# Nanobody design against a cupin domain-containing protein

The target is a cupin domain-containing protein from Bacillota.

Target sequence: MKVVKRRQLEGQENLQPLRILISGKNNEKNDCLAGLAFLYPGQRIPSSGFLLHPTEEFLYVKSGTIRIETHKEWDVAEEGDLILMPPCEPHFNVNISDKQAELLWCRSSA

Starting nanobody, numbered sequentially along the chain: QVQLQESGGGLVQAGGSLRLSCAASGSSIIGDIAGWYRQAPGKQREFVAISRDGQAKYAGSVKGRFTISRDNAKNTVYLQMNSLEPEDTAVYYCNVWRGTAFYWGQGTQVTVSA

Predicted starting complex, target first:
């Protein structure tokens, strides 16, 4: 069992928008990656281009309002919403709220 | 570059309707993402609606009651607000996203009385 303490992340939110909190290995029987993403108002992740993951990703909007765009479609997620991103779907996220957005993301390891 | 001016706010009884307008000047907003936000007293400004590529998305609190639309010939964005509730009382702001640029109007007051 591993507990990742939120306090160990304080003061680092503005250095990198993405944080890996949990990573698994095949021999550990935990094939999951999870982390937090922090976006300033108006901020886009990634800053240019698209994110692309080989596995399914779940995003939970802990705070803020996020516009998510793929090549095919776009939608808006508010606080408390869950986003399912299919494998191999290029996408990006924009914080369209006036406050810092925080997302919990989780995806399978390839 | 683009300047936005909201109008159509006012006082209305609960259950009533208002239509807000956002006139854009300086350049055409065709192709931009247009939206409405609101700020209630003592609260942060929050998302209401956005329009892009002939589609619209709404905050859960207004879905089914509010409708965003555009008239490209008039370079104007609208927000039709029906079934208004006292919780809808706020200053309403129009905005436009153009690439990485974000343009705001000055806001129009909407007050919904019980």
């Amino acid at each position: 069992m591993k507990v990742v303490k939120r306090r160990q992340l304080e003061g680092q939110e503005n250095l990198q928008p993405l944080r890996i909190l949990i990573s698994g290995k095949n021999n550990e029987k935990n094939d999951c990656l999870a982390g937090l993403a922090f976006l300033y108002p108006g901020q886009r992740i990634p800053s240019s281009g698209f994110l692309l993951h080989p596995t399914e990703e779940f995003l939970y909007v802990k705070s803020g309002t996020i516009r998510i765009e793929t090549h095919k479609e776009w939608d808006v997620a508010e606080e408390g919403d869950l986003i399912l991103m299919p494998p191999c779907e290029p996408h990006f996220n924009v914080n369209i709220s006036d406050k810092q957005a925080e997302l919990l993301w989780c995806r399978s390891s390839a | 570059q683009v300047q936005l001016q909201e109008s159509g706010g006012g006082l209305v009884q609960a259950g009533g309707s208002l239509r807000l307008s956002c006139a854009a000047s300086g350049s055409s907003i065709i192709g931009d993402i247009a939206g409405w936000y609101r700020q209630a007293p003592g609260k942060q400004r929050e998302f209401v609606a956005i329009s892009r590529d002939g589609q619209a998305k709404y905050a859960g609190s207004v879905k089914g009651r509010f409708t965003i639309s555009r008239d490209n010939a008039k370079n104007t964005v609208y927000l039709q607000m029906n079934s208004l509730e006292p919780e809808d009382t706020a200053v309403y702001y129009c905005n436009v996203w153009r690439g990485t640029a974000f343009y705001w109007g000055q806001g129009t007051q909407v007050t919904v009385s019980a």

All structures and binding effects here are computed estimates, and none has been tested experimentally.

## CDR2 and target W74

The first design edits the binder with I30S, Q55K and K57H. I30 has no steady contact, Q55 rests on target W74, and K57 lies along target W74, D75 and V76, forming a salt bridge with D75. The variant is predicted to perform far worse than the start. No reliable binding pose emerges. Histidine is shorter than lysine and mostly neutral, so it may fail to pair with D75.

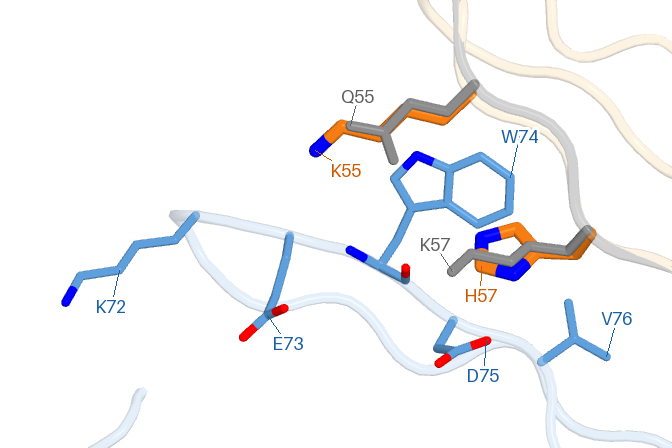
K57H and Q55K are overlaid on the starting pose near target W74, D75 and V76, with old side chains gray, new ones orange and target residues blue. These views use one predicted model apiece and draw its polar contacts as dashes; only those that persist from model to model count as bonds in the text.

Next come R52F and Q55I. Both original residues touch target W74, and R52 also pairs with target E69 while sitting near the like-charged R67. Predicted binding is greatly weakened. The model cannot place the binder with confidence, perhaps because phenylalanine offers E69 no charge.

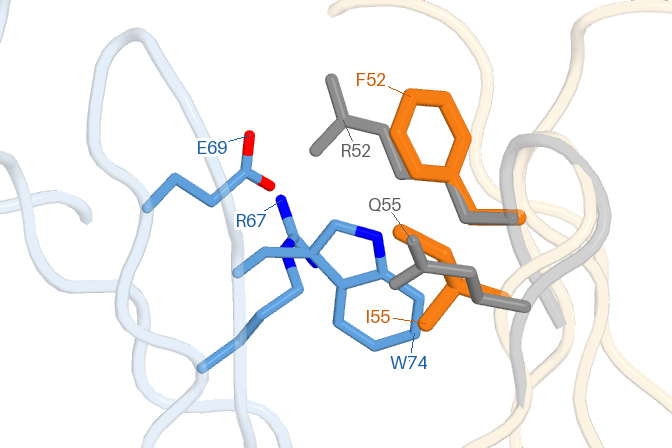
R52F and Q55I are overlaid on the starting pose near target R67, E69 and W74.

R52Y, K57T and W97F replace the two basic CDR2 contacts and the CDR3 tryptophan that covers target G42, V94 and I96. The computed call is far worse. The pose is again uncertain, plausibly because the partners of target E69 and D75 disappear together.

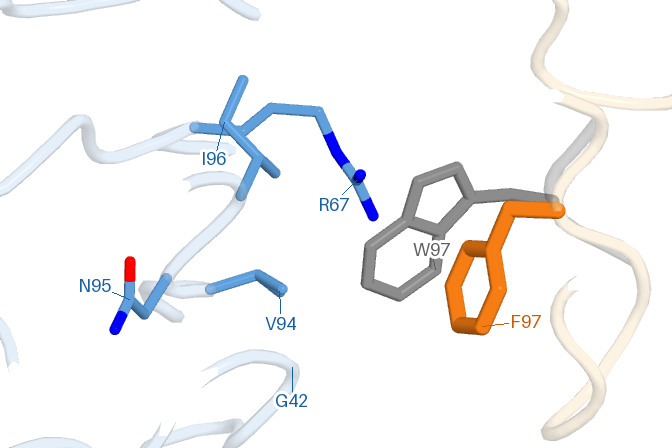
W97F is overlaid on the starting pose near target G42, V94 and I96.

R52K and Q55K alter two contacts with target W74, while A59S changes an alanine that grazes target E78. On this prediction, binding becomes stronger, and the design becomes the current lead with all three edits. K52 keeps the E69 salt bridge, gains a backbone hydrogen bond to W74 and no longer crowds target R67. K55 stays on W74, and S59 hydrogen-bonds to E78. Reduced repulsion and added hydrogen bonding could both contribute.

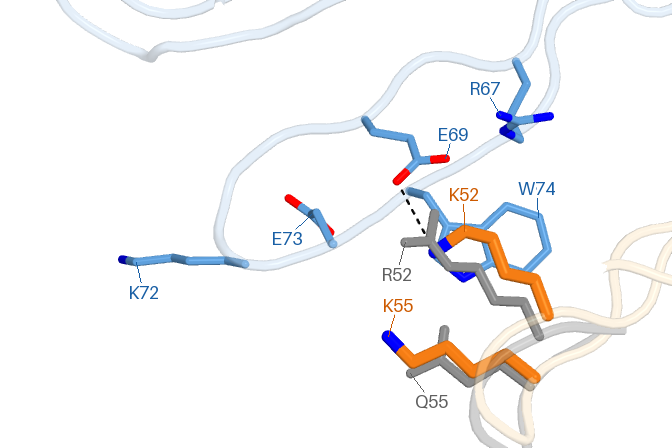
R52K and Q55K are shown with target R67, E69 and W74.

## Position 50 and the CDR1 and CDR3 loops

I50L reshapes a side chain lying against target W74, and F102N replaces a CDR3 residue with no steady contact. The pair is predicted to be beneficial, and both edits pass into the current lead. L50 still meets W74, N102 makes no lasting contact, and binder I33 settles against target R67, as in the start. Leucine may fit better here, but its effect cannot be separated from that of F102N.

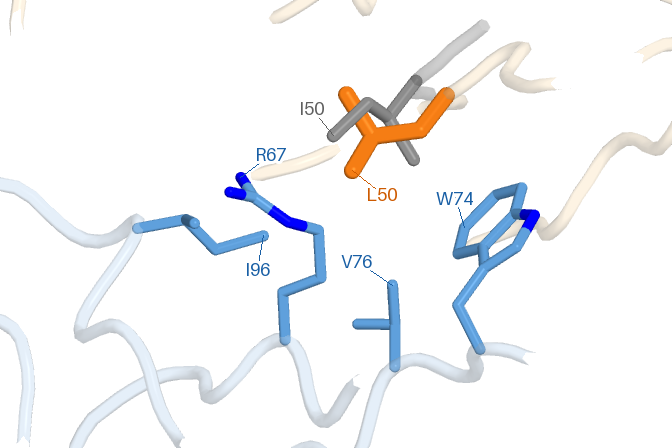
I50L is shown with target R67, W74, V76 and I96.

I33P replaces the CDR1 residue on target R67, and T100N changes a CDR3 residue without a steady partner. Modelled complex stability is about the same, so neither edit is kept. P33 loses R67, while N100 only brushes target G42, R44 and S47. The R67 contact may be dispensable, unless the edits offset each other.

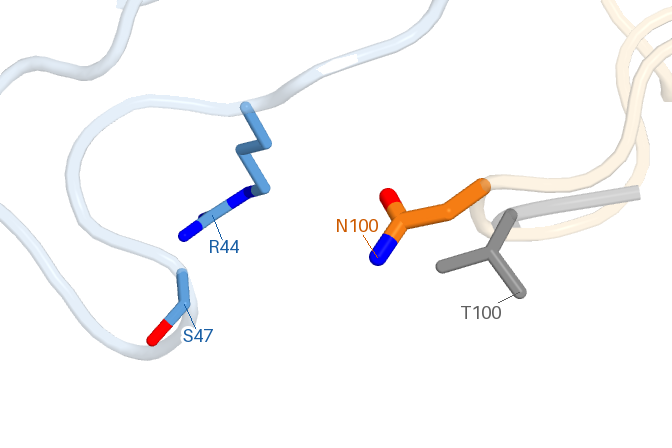
T100N is shown with target R44 and S47.

K52T replaces the lysine paired with target E69, and W97F shrinks the ring over target G42, V94 and I96. The variant is expected to perform far worse than the current lead. T52 retains only contact with target W74, and F97 shifts to target R67. Binder K55 gains a hydrogen bond to the W74 backbone, which apparently cannot replace the lost salt bridge and nonpolar cover.

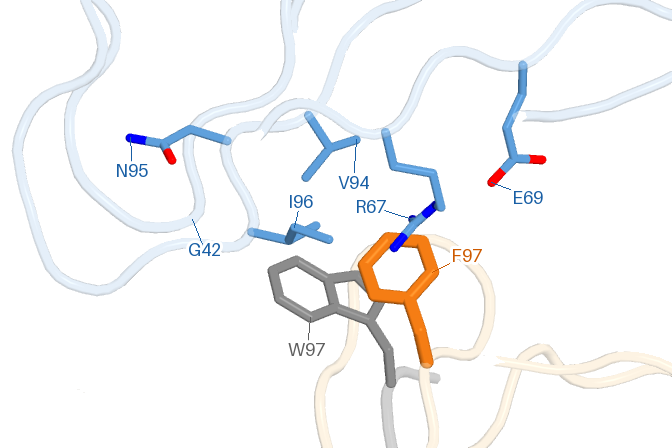
W97F is shown with target G42, R67, V94 and I96.

## The surface from target R67 to E78

K57Y and S59A replace the binder's polar links to target D75 and E78. Predicted binding is much weaker than for the current lead. No dependable pose is found. Because the starting design docks with A59, the loss of lysine is the likelier cause.

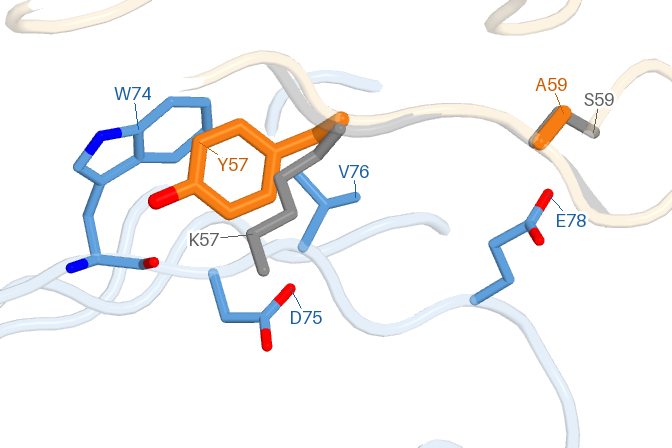
K57Y and S59A are overlaid on the lead's pose near target D75, V76 and E78.

L50F, S59T and W97E change the residues facing target W74, E78 and the G42, V94 and I96 patch, respectively. The modelled verdict is far worse. F50 spreads across target R67, W74 and I96, T59 keeps the E78 hydrogen bond, and binder K55 bonds to the W74 backbone. E97 leaves its patch for a salt bridge with R67, which binder I33 no longer touches. The new charge pair probably cannot repay the loss of tryptophan's broad surface.

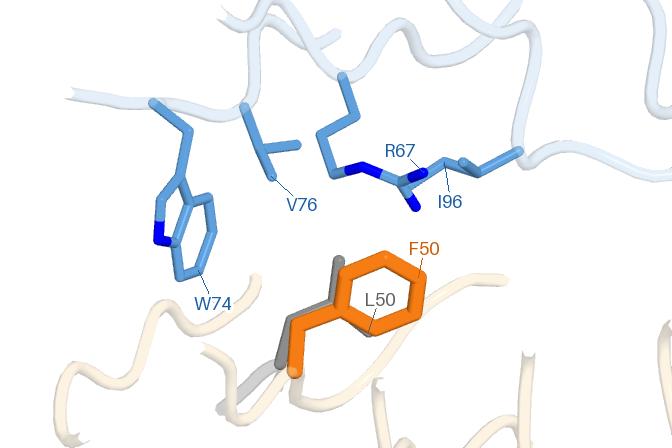
L50F is shown with target R67, W74 and I96.

I33Q and K55Y edit the residues resting on target R67 and W74. By this prediction, they would weaken binding. Q33 hydrogen-bonds to R67 and Y55 stays on W74, but binder K52 loses its close packing with target E69. That loosening may outweigh the added bond.

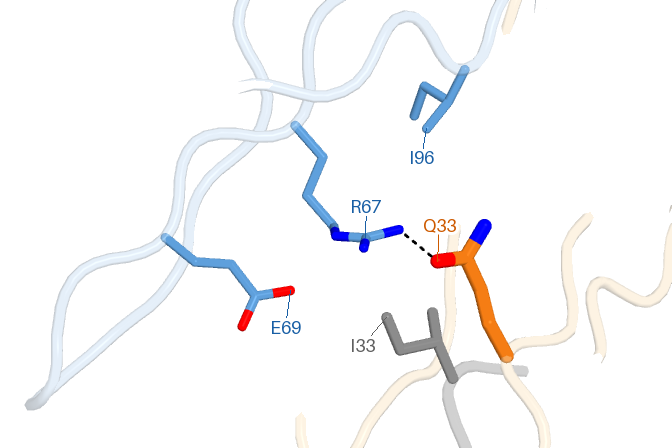
I33Q is shown with target R67, E69 and I96.

K52H and K57Y replace the lysines paired with target E69 and D75, and Y58H changes a residue that skims target E78. The combination is predicted to be strongly detrimental. Its pose is unresolved, which fits the idea that these target acids need positive partners.

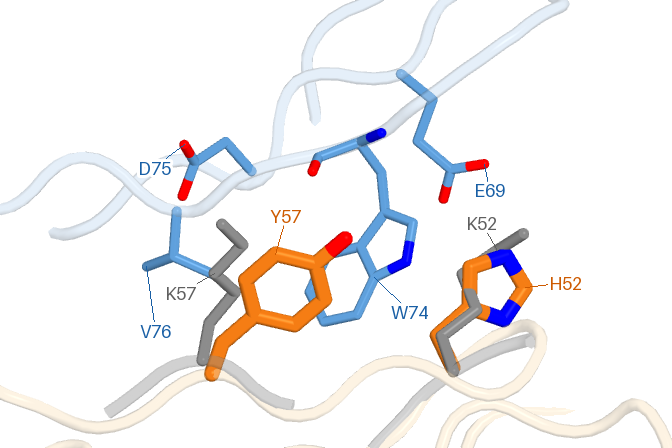
K57Y and K52H are overlaid on the lead's pose near target E69, W74 and D75.

S51Q enlarges a residue at the fringe of target W74, and S59D replaces the serine bonded to target E78. The edits are computed to destabilize the complex. Q51 remains marginal, and binder Y37 gains contact with target I96. D59 presses a negative charge against E78, so repulsion in place of a hydrogen bond is a likely cause.

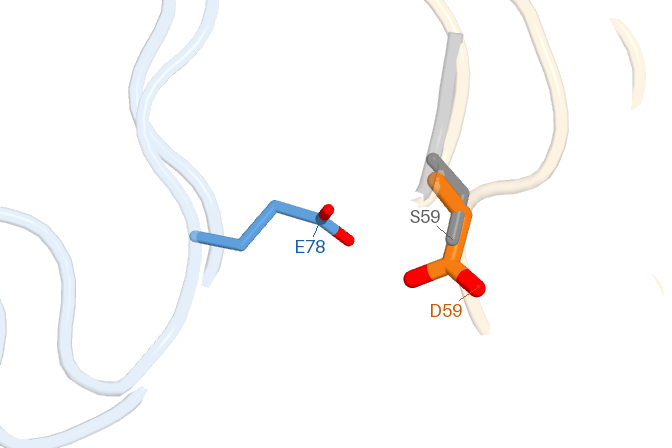
S59D is shown with target E78.

I33S shortens the side chain on target R67, and L50I restores the original residue against target W74. This design is predicted to perform worse than the current lead. S33 scarcely reaches R67, while I50 still meets W74. Since the P33 design loses R67 without a net penalty, the result hints at a preference for leucine at 50, though it does not isolate one.

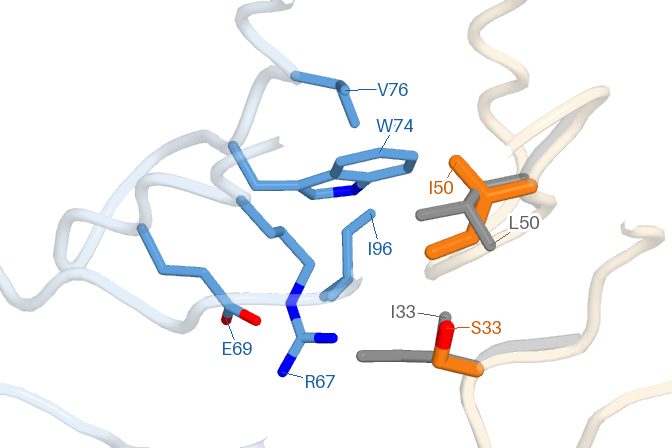
L50I and I33S are shown with target R67 and W74.

## CDR2 and target E69 and D75

S51L changes a residue lightly touching target W74, while K52E and K57R replace the partners of target E69 and D75. Expected binding is greatly weakened. The model settles on no trustworthy pose. Glutamate at 52 would probably repel E69, so the design says little about arginine at 57.

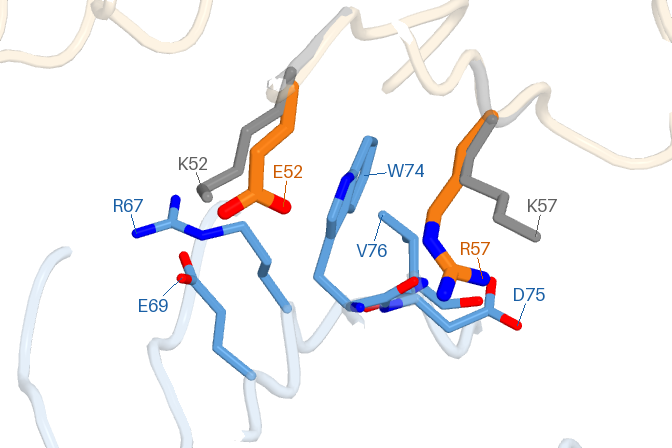
K57R and K52E are overlaid on the lead's pose near target E69, W74 and D75.

A56S edits a residue at the edge of target W74, and K57H replaces the lysine bridging to target D75. The predicted call is far worse. S56 stays peripheral, and H57 still touches target W74 and V76 but offers D75 only a hydrogen bond. Binder S59 loses target E78, although Y37 gains contact with target I96 and K55 bonds to the W74 backbone. This suggests that a hydrogen bond is a poor substitute for the salt bridge at 57.

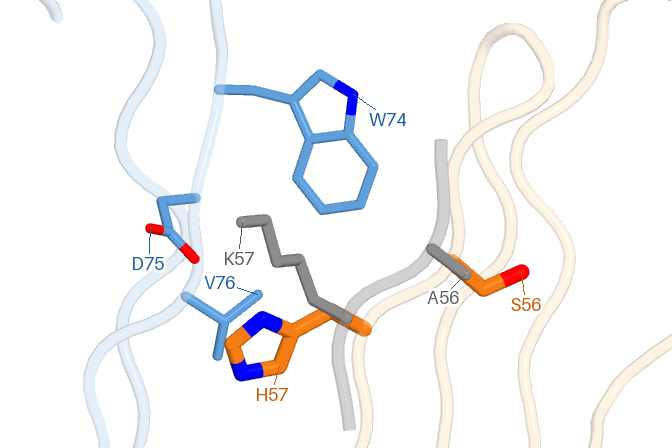
K57H and A56S are shown with target W74, D75 and V76.

I33L alters the contact with target R67, while S51R and D53S change residues that just reach target W74. In the model, binding would be much weaker. L33 touches R67 and W74, R51 remains marginal, S53 has no steady contact, and binder K52 fits less closely against target E69. These small shifts do not explain so large a loss.

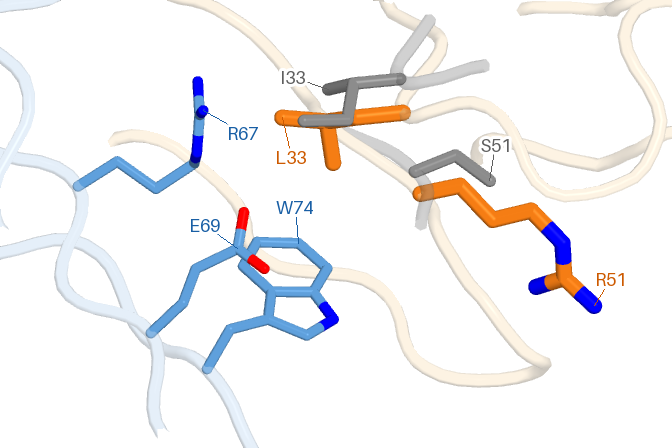
I33L and S51R are shown with target R67, E69 and W74.

I33Y, L50Y and A56Y put tyrosines at one position touching target R67 and two beside target W74. The set is predicted to be detrimental. Y33 touches target R67, E69 and W74 and hydrogen-bonds to E69, Y50 reaches W74 and target I96, and Y56 has no steady partner. Binder K52 loses its hold on E69 and its backbone bond to W74, suggesting that the added rings displace it.

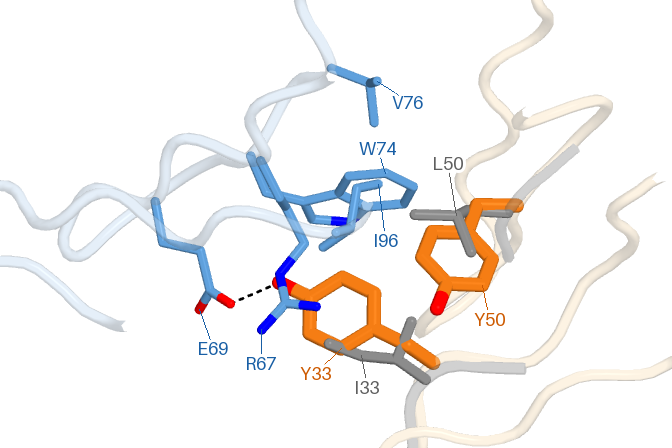
L50Y and I33Y are shown with target R67, E69, W74 and I96.

K52I, K57R and S59R replace the partners of target E69, D75 and E78. They are predicted to destabilize the complex severely. No credible pose results. Arginines could in principle suit D75 and E78, but their bulk may not fit, and isoleucine leaves E69 without its countercharge.

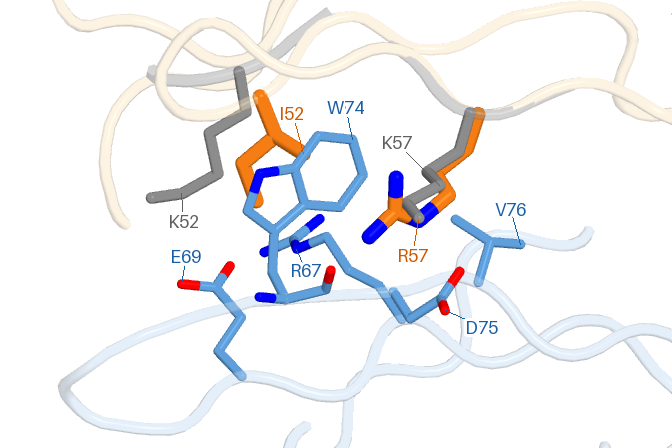
K57R and K52I are overlaid on the lead's pose near target E69, W74 and D75.

## What this target wants

The best design overall carries I50L, R52K, Q55K, A59S and F102N. It is predicted to bind better than the start, with a moderately confident interface.

Final sequence: QVQLQESGGGLVQAGGSLRLSCAASGSSIIGDIAGWYRQAPGKQREFVALSKDGKAKYSGSVKGRFTISRDNAKNTVYLQMNSLEPEDTAVYYCNVWRGTANYWGQGTQVTVSA

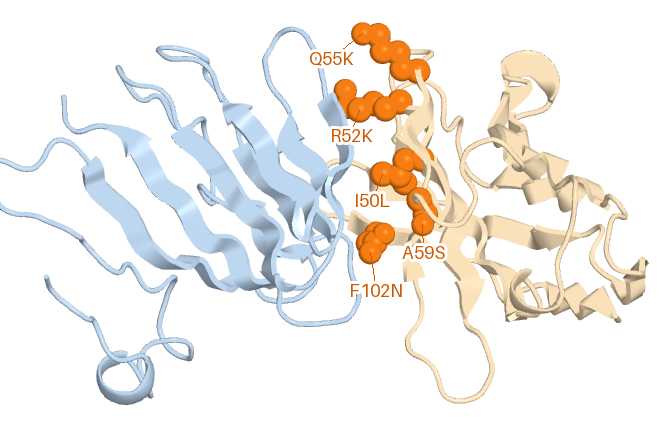
The final complex shows the target in pale blue and the binder in pale orange, with side chains that differ from the start as orange spheres.

The predictions favor a CDR2 that surrounds target W74 and complements the nearby acids. Binder positions 52 and 57 suit lysines, paired with target E69 and D75. Every design that removes either positive charge fares far worse, and arginine at 57 appears only alongside a loss of charge at 52. L50 and K55 rest on W74, while a small hydroxyl side chain at 59 hydrogen-bonds to target E78.

The models also favor keeping binder W97 over target G42, V94 and I96, and give no reason to replace I33 against target R67. The framework contacts go unedited: Y37 bonds to the target I96 backbone, Q44 touches target K99, R45 pairs with target D98, F47 covers target T65, V76 and E78, and the G60 backbone bonds to E78.

The predictions argue against acids at binder 52 or 59, smaller side chains at 97, and bulk at 33 or 50 that may displace K52. Because every design combines edits, these preferences remain inferences.